Side-chain changes in a nanobody modelled against a DUF2969 protein

The starting design is a 118-residue nanobody that sits against a DUF2969 domain-containing protein from Secundilactobacillus, mainly through its CDR1 and CDR3 loops. Every structure and outcome here is computed, and none is measured in an assay.

Target sequence: MSKKKQPVEVAIDEITLNGADALQVSIKDQVVGTIQTTEKGFEAQVGDDRPVKVKSQDEGVEYLIQAYNLHH

Starting nanobody: QVQLQESGGGLVQAGGSLRLSCAASGYIKYIDTRGWYRQAPGKEREFVAAITFGGSTDYADSVKGRFTISRDNAKNTVYLQMNSLKPEDTAVYYCAARTKFSTEYAYWGQGTQVTVSS

Folding the sequences together gives this model.
Amino acid sequence: MSKKKQPVEVAIDEITLNGADALQVSIKDQVVGTIQTTEKGFEAQVGDDRPVKVKSQDEGVEYLIQAYNLHH
Amino acid sequence: QVQLQESGGGLVQAGGSLRLSCAASGYIKYIDTRGWYRQAPGKEREFVAAITFGGSTDYADSVKGRFTISRDNAKNTVYLQMNSLKPEDTAVYYCAARTKFSTEYAYWGQGTQVTVSS
Repeated sequence: MSKKKQPVEVAIDEITLNGADALQVSIKDQVVGTIQTTEKGFEAQVGDDRPVKVKSQDEGVEYLIQAYNLHH
Repeated sequence: QVQLQESGGGLVQAGGSLRLSCAASGYIKYIDTRGWYRQAPGKEREFVAAITFGGSTDYADSVKGRFTISRDNAKNTVYLQMNSLKPEDTAVYYCAARTKFSTEYAYWGQGTQVTVSS
């Protein structure tokens, strides 16, 4: 990638999702998605899309930011 | 949820000092930079000072040499020591925080009033 688009206002908050702790990522007050801990790592999910496996919470955050930038 | 709570505002005579505090609570793992902004009536909000997790500081020209930003990582609190206060420093002071993933502040406190009388 020759350029990296970086969102202006990224918020990361801990929430309860299906009775378990998760991270919620919001950009400009719009919820982009969540990151849940799994037995084998982490899953990042944009909205209600199919979750994607990621190796860390940091990778999850970056995945959600990239998804936001592609569609906004 | 990250919450920022300011304290330490009040009324002070010109030439005096105040120390503002901003306590952070909630999920602060990704917070990198904390800052202070201020807004006087009828004016735009302006930058005052910022401090990174590593301790690097930045100041507006109008406050350099008079204000000092510092942090206490054990208490998740940043401070703004304001010395040699002038009537022009009168404003609502807001604490702000941003994550390491962004260039703009996503979290803001409710503000604390500082009034400097002649």

Numbering is sequential along each chain, with no antibody scheme. The nanobody's CDR3 follows a target loop and strand from Val8 to Ile12 and reaches a helix bearing Asp58, Val61, Glu62 and Ile65. CDR1 meets the same strand and helix. Every change is to the nanobody, and each variant is compared with the reference, the best design so far.

The first change, p.Tyr107Asn, replaces a CDR3 tyrosine that rests on the target's Ala11 and hydrogen-bonds to the backbone of Ile12. Afterwards, predicted affinity is lower. The variant has no reliable placement, probably because asparagine lacks the ring's reach and surface.

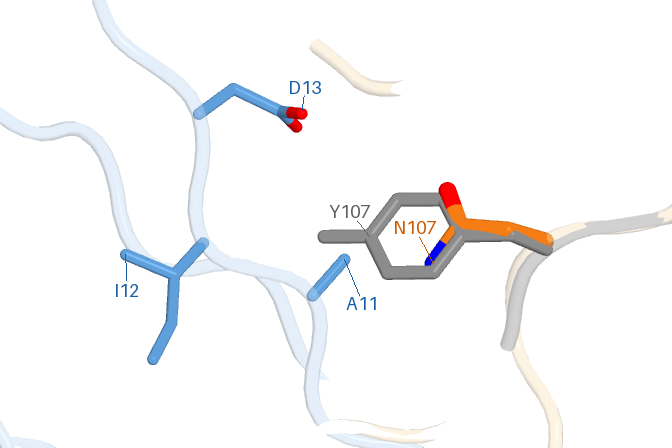
p.Tyr107Asn overlaid on the reference pose, with the old side chain gray, the new one orange and target Ala11, Ile12 and Asp13 blue. Only one of the repeated predictions is pictured each time, with dashes for its possible hydrogen bonds; a bond that most other predictions lack is treated as absent in the text.

With p.Lys100Arg, the change falls on a CDR3 lysine that forms a salt bridge with the target's Asp58. Modelled binding resembles that of the reference. Arginine keeps the positive charge and the bridge, and lysine stays.

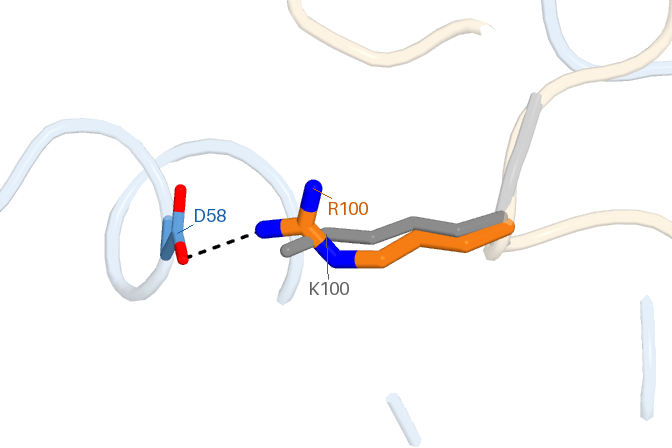
p.Lys100Arg beside target Asp58.

Next door, p.Phe101Asn replaces a ring lying against the target's Val10, Ile12, Val61, Glu62 and Ile65. This variant underperforms the reference in predicted binding. Its position is uncertain, and a small polar amide seems a poor match for this largely hydrophobic patch between strand and helix.

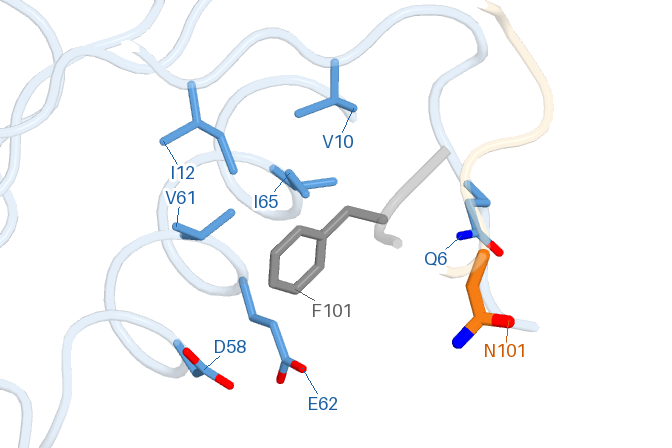
p.Phe101Asn overlaid on the reference pose, near target Val10, Ile12, Val61 and Ile65.

The change p.Phe101Leu puts an aliphatic side chain in place of the same ring. The computed call is worse, again without a dependable pose. Hydrophobicity alone appears insufficient: the patch may need phenylalanine's size and flat shape.

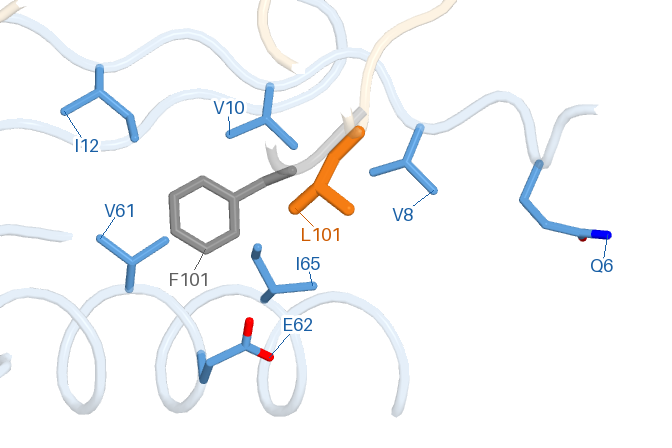
p.Phe101Leu among target Val10, Ile12, Val61 and Ile65.

In CDR1, p.Ile28Thr alters a residue with no lasting target contact. After this change, predicted affinity is much higher. Threonine makes no steady contact either, but the interface shifts. The nanobody's Asp32 gains a salt bridge with target Lys5, and its Phe101 and Ser102 gain hydrogen bonds to the backbone of target Gln6, while its Glu104 loses a backbone bond to target Val8. The effect is presumably indirect, perhaps through the shape of CDR1. This variant becomes the reference.

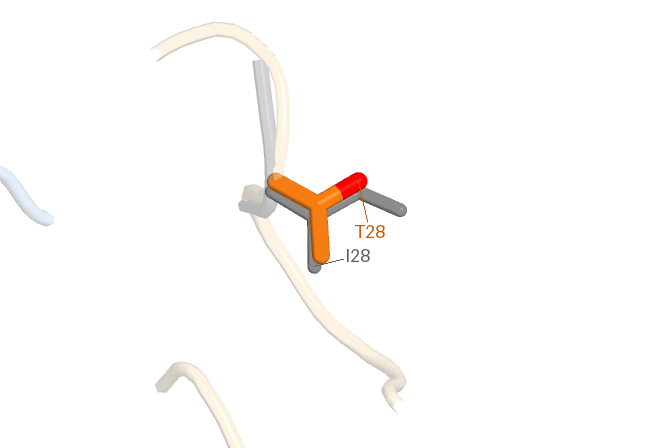
p.Ile28Thr, with no target residue near enough to draw.

On this background, p.Lys100Arg again replaces the lysine paired with target Asp58. Modelled binding trails the reference by a wide margin. The salt bridge survives, but the newly gained links to target Lys5 and Gln6 vanish, and the Glu104 bond to target Val8 returns. Bulkier arginine may suit the earlier arrangement but not the new one, so tolerance of a change can depend on its background.

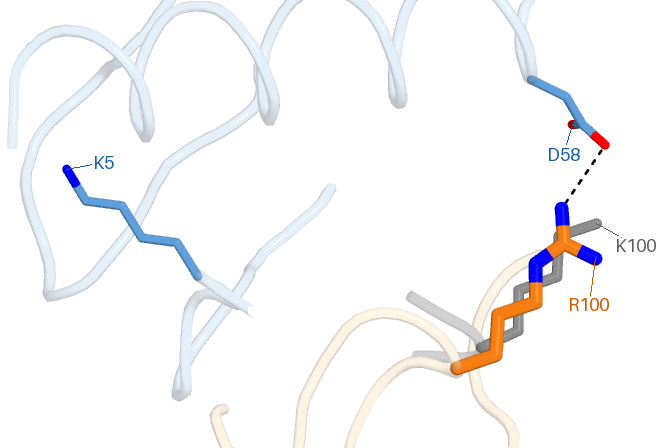
p.Lys100Arg with target Lys5 and Asp58.

The CDR3 serine replaced in p.Ser102Asp hydrogen-bonds to the target backbone at Gln6 and Val8 and touches Val10. The variant greatly underperforms the reference in predicted binding. It finds no convincing pose, perhaps because aspartate is larger, charged and unable to donate a hydrogen bond as the hydroxyl can.

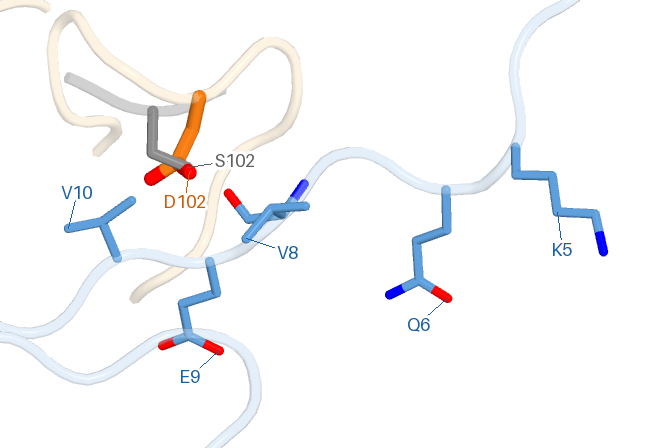
p.Ser102Asp near target Gln6, Val8 and Val10.

Its neighbour, changed by p.Thr103Leu, lies against target Lys5 and hydrogen-bonds to the backbone of Gln6. The computed call is far worse. Leucine only grazes target Val8, and the links from nanobody Asp32, Phe101 and Ser102 to target Lys5 and Gln6 disappear. Threonine's compact, polar side chain likely helps hold this loop.

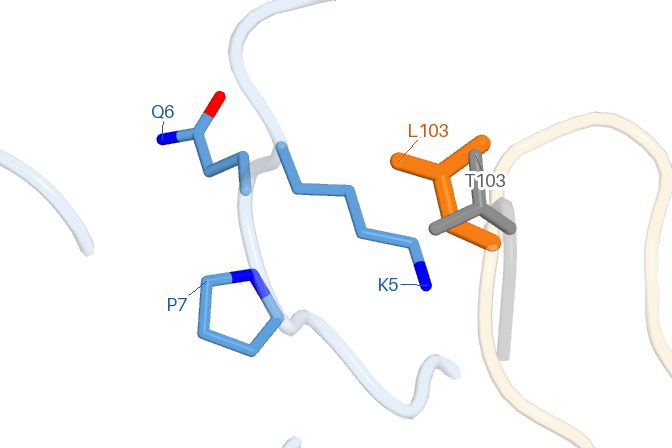
p.Thr103Leu beside target Lys5, Gln6 and Pro7.

With p.Ser102Leu, a hydrophobic residue replaces the serine bonded to target Gln6 and Val8. Predicted affinity is then much lower. No trustworthy pose emerges, suggesting that any hydrophobic contact with target Val10 cannot offset the added bulk and lost hydroxyl.

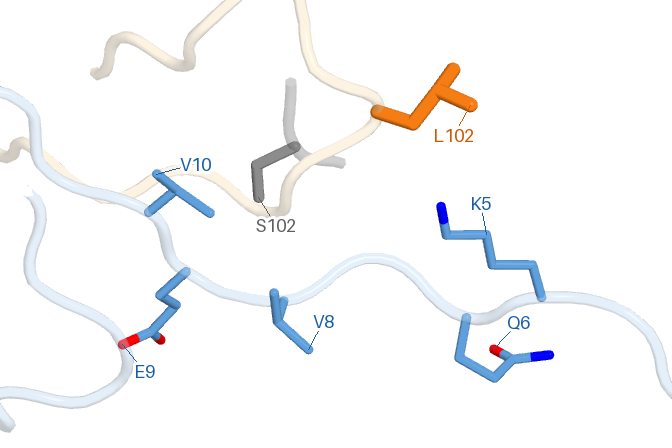
p.Ser102Leu near target Gln6, Val8 and Val10.

The change p.Ser102Arg gives that backbone-bonded position a long, positive side chain. Modelled binding falls far behind the reference, and the placement is unreliable. Arginine can donate hydrogen bonds, but probably cannot fit where serine does.

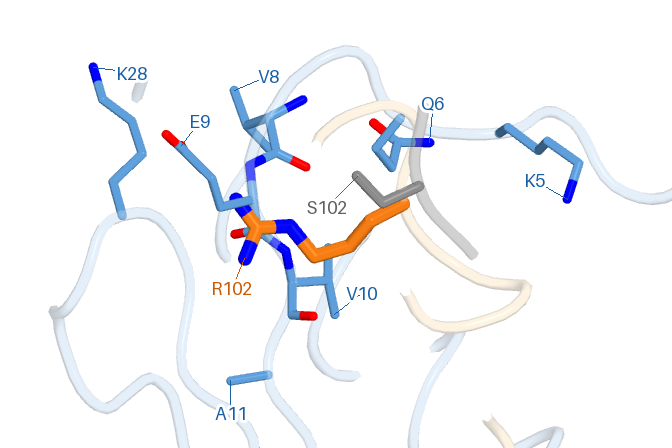
p.Ser102Arg overlaid on the reference pose, near target Gln6, Val8, Glu9 and Val10.

In p.Lys100Tyr, an aromatic ring replaces the lysine that pairs with target Asp58. Predicted binding badly underperforms the reference, with no settled pose. Tyrosine cannot form the salt bridge and, like arginine, may be too bulky here.

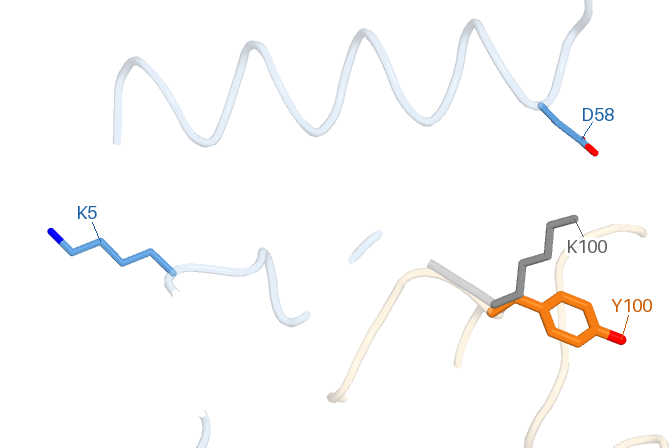
p.Lys100Tyr with target Lys5 and Asp58.

The change p.Ser102Glu swaps the serine alongside target Gln6, Val8 and Val10 for a long acid. The computed call is far worse, and the pose is doubtful. As with aspartate, a carboxylate is likely a poor partner for backbone carbonyls.

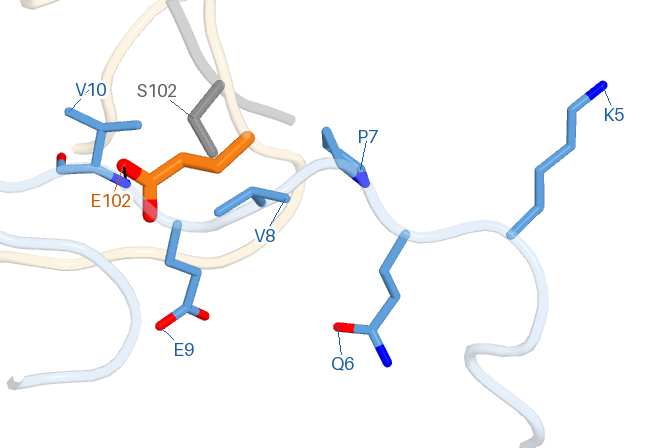
p.Ser102Glu beside the target stretch from Lys5 to Val10.

With p.Ser102Trp, the largest side chain takes that serine's place against the target backbone. Expected affinity is much lower afterwards. The model cannot place the variant with assurance, consistent with a tight space.

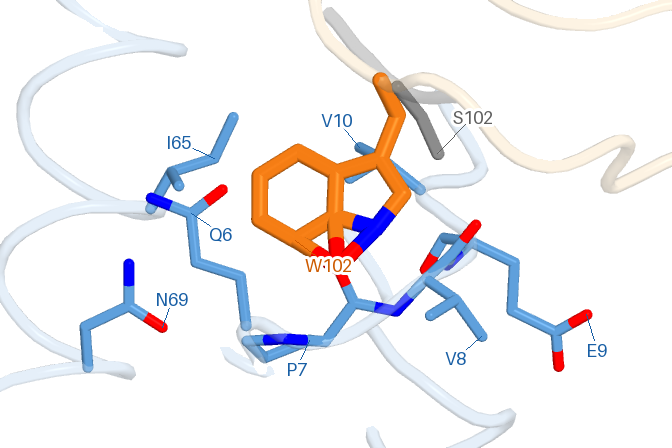
p.Ser102Trp near target Gln6, Val8, Val10 and Ile65.

Back in CDR1, p.Tyr27Pro removes a ring covering the target's Ile12, Glu14 and Leu23. Modelled binding trails the reference badly, and no reliable pose remains. Proline offers less surface and restricts the backbone, and either could explain the loss.

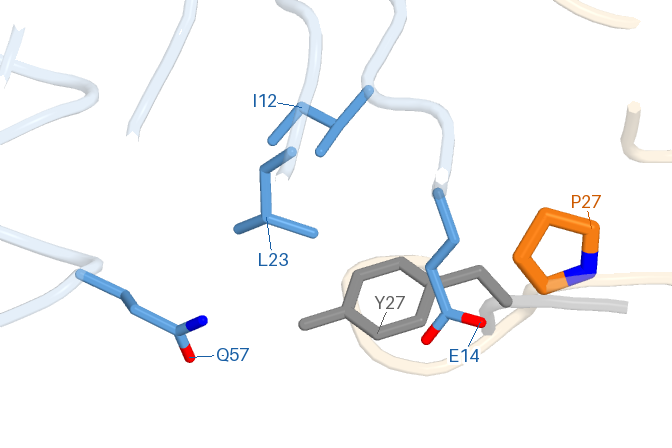
p.Tyr27Pro near target Ile12, Glu14 and Leu23.

At the base of CDR3, p.Arg98Ala shortens a residue that has no persistent target contact. The variant outperforms the reference in predicted binding. Alanine has no steady contact either, but neighbouring Thr99 gains a hydrogen bond to the backbone of target Val10. Removing the long, charged side chain may let CDR3 settle against the strand. This variant, which also carries Thr28, becomes the reference.

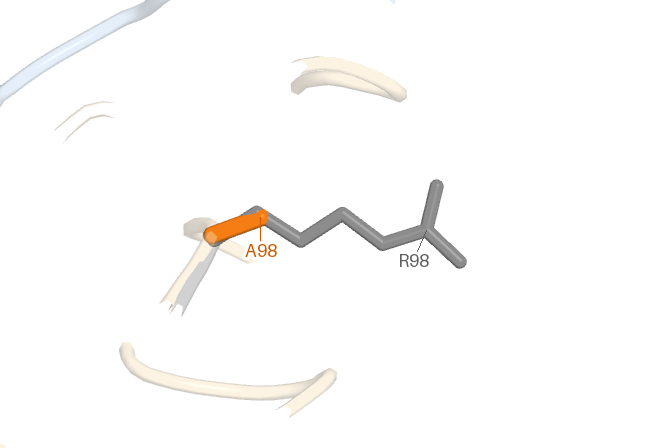
p.Arg98Ala, with no target residue near enough to draw.

In this reference, the serine replaced by p.Ser102Ile still bonds to target Gln6 and Val8, and touches Glu9 and Val10. The computed call is far worse, with no credible pose. Every replacement tried here is larger than serine and lacks its hydroxyl, so size and hydrogen bonding cannot be separated as causes.

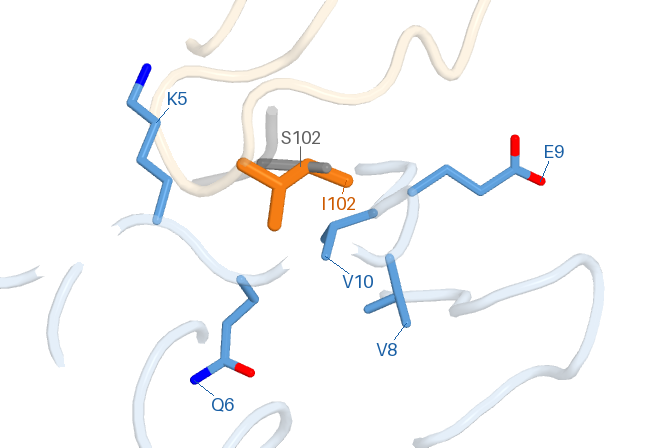
p.Ser102Ile near target Gln6, Val8, Glu9 and Val10.

The CDR1 tyrosine replaced in p.Tyr30Ser lies against target Ile12 and Asp58, hydrogen-bonding to both the side chain and backbone of Asp58. After the change, predicted affinity is much lower. Serine only brushes Ile12, while nanobody Lys29 loses its hydrogen bond to target Gln57 and Thr99 loses contact with target Ile12. A hydroxyl without the ring seems too short to span strand and helix.

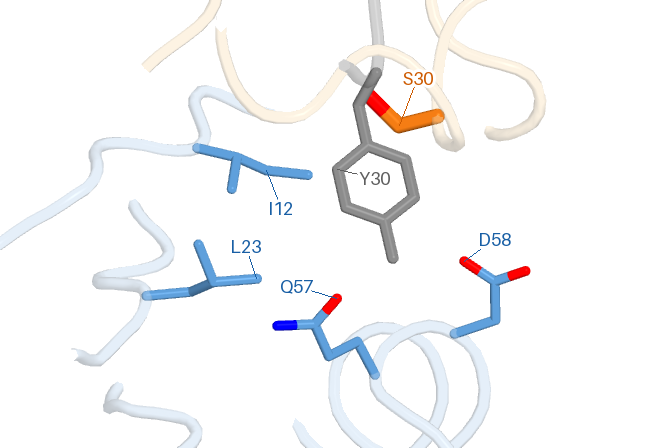
p.Tyr30Ser near target Ile12, Gln57 and Asp58.

The change p.Ala106Tyr enlarges a CDR3 residue resting on target Ala11. Modelled binding falls well short of the reference. Tyrosine keeps that contact, reaches target Glu9 and hydrogen-bonds to target Asp29. However, nanobody Asp32, Phe101 and Ser102 lose their links to target Lys5 and Gln6, while Ser102 and Thr103 bond instead to the target backbone at Val10 and Val8, respectively. The ring appears to push CDR3 out of register, costing more than it adds.

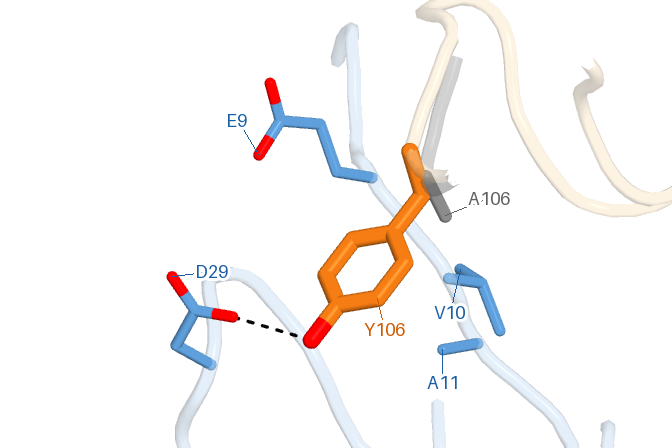
p.Ala106Tyr near target Glu9, Ala11 and Asp29.

With p.Tyr30Leu, an aliphatic residue replaces the tyrosine spanning target Ile12 and Asp58. The variant greatly underperforms the reference in predicted binding and has no dependable pose. Taken with the serine result, this suggests the site needs the ring and hydroxyl together.

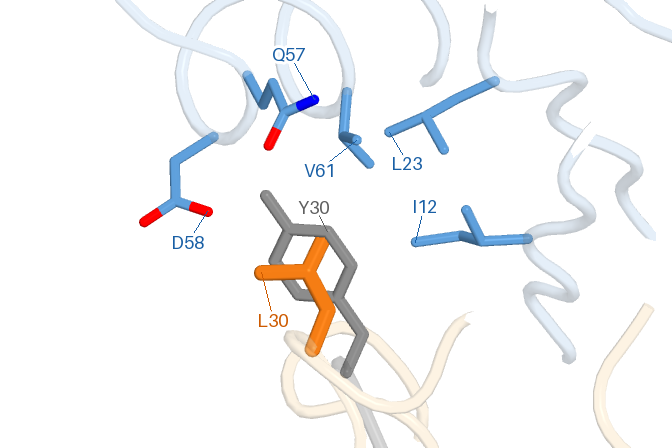
p.Tyr30Leu near target Ile12, Asp58 and Val61.

The best design overall carries p.Ile28Thr and p.Arg98Ala. Its predicted binding is far better than that of the starting design, and its interface is modelled with confidence.

Final nanobody: QVQLQESGGGLVQAGGSLRLSCAASGYTKYIDTRGWYRQAPGKEREFVAAITFGGSTDYADSVKGRFTISRDNAKNTVYLQMNSLKPEDTAVYYCAAATKFSTEYAYWGQGTQVTVSS

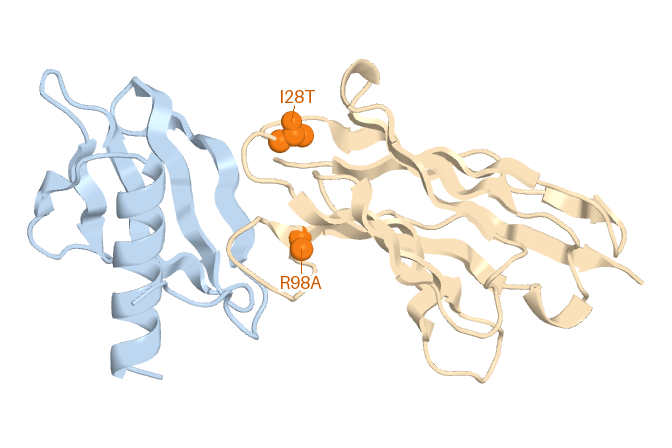
The final complex, with the target pale blue, the nanobody pale orange and the side chains of Thr28 and Ala98 as orange spheres.

The predictions favor a binder that covers the target's strand and helix with aromatic side chains: Phe101 on the patch around target Ile12, Val61 and Ile65, Tyr30 reaching target Asp58, Tyr27 over target Ile12 and Leu23, and Tyr107 beside target Ala11. Along the target loop from Lys5 to Val8, they favor small hydroxyl-bearing residues, Ser102 and Thr103, that bond to its backbone. The binder's Lys100 and Asp32 supply opposite charges for target Asp58 and Lys5.

They disfavor trading those rings for smaller residues or adding bulk at binder positions 100, 102, 103 and 106, even when it preserves a salt bridge or creates a hydrogen bond. Both predicted gains come from smaller residues, Thr28 and Ala98, that make no steady target contact themselves and seem to help other residues engage the target.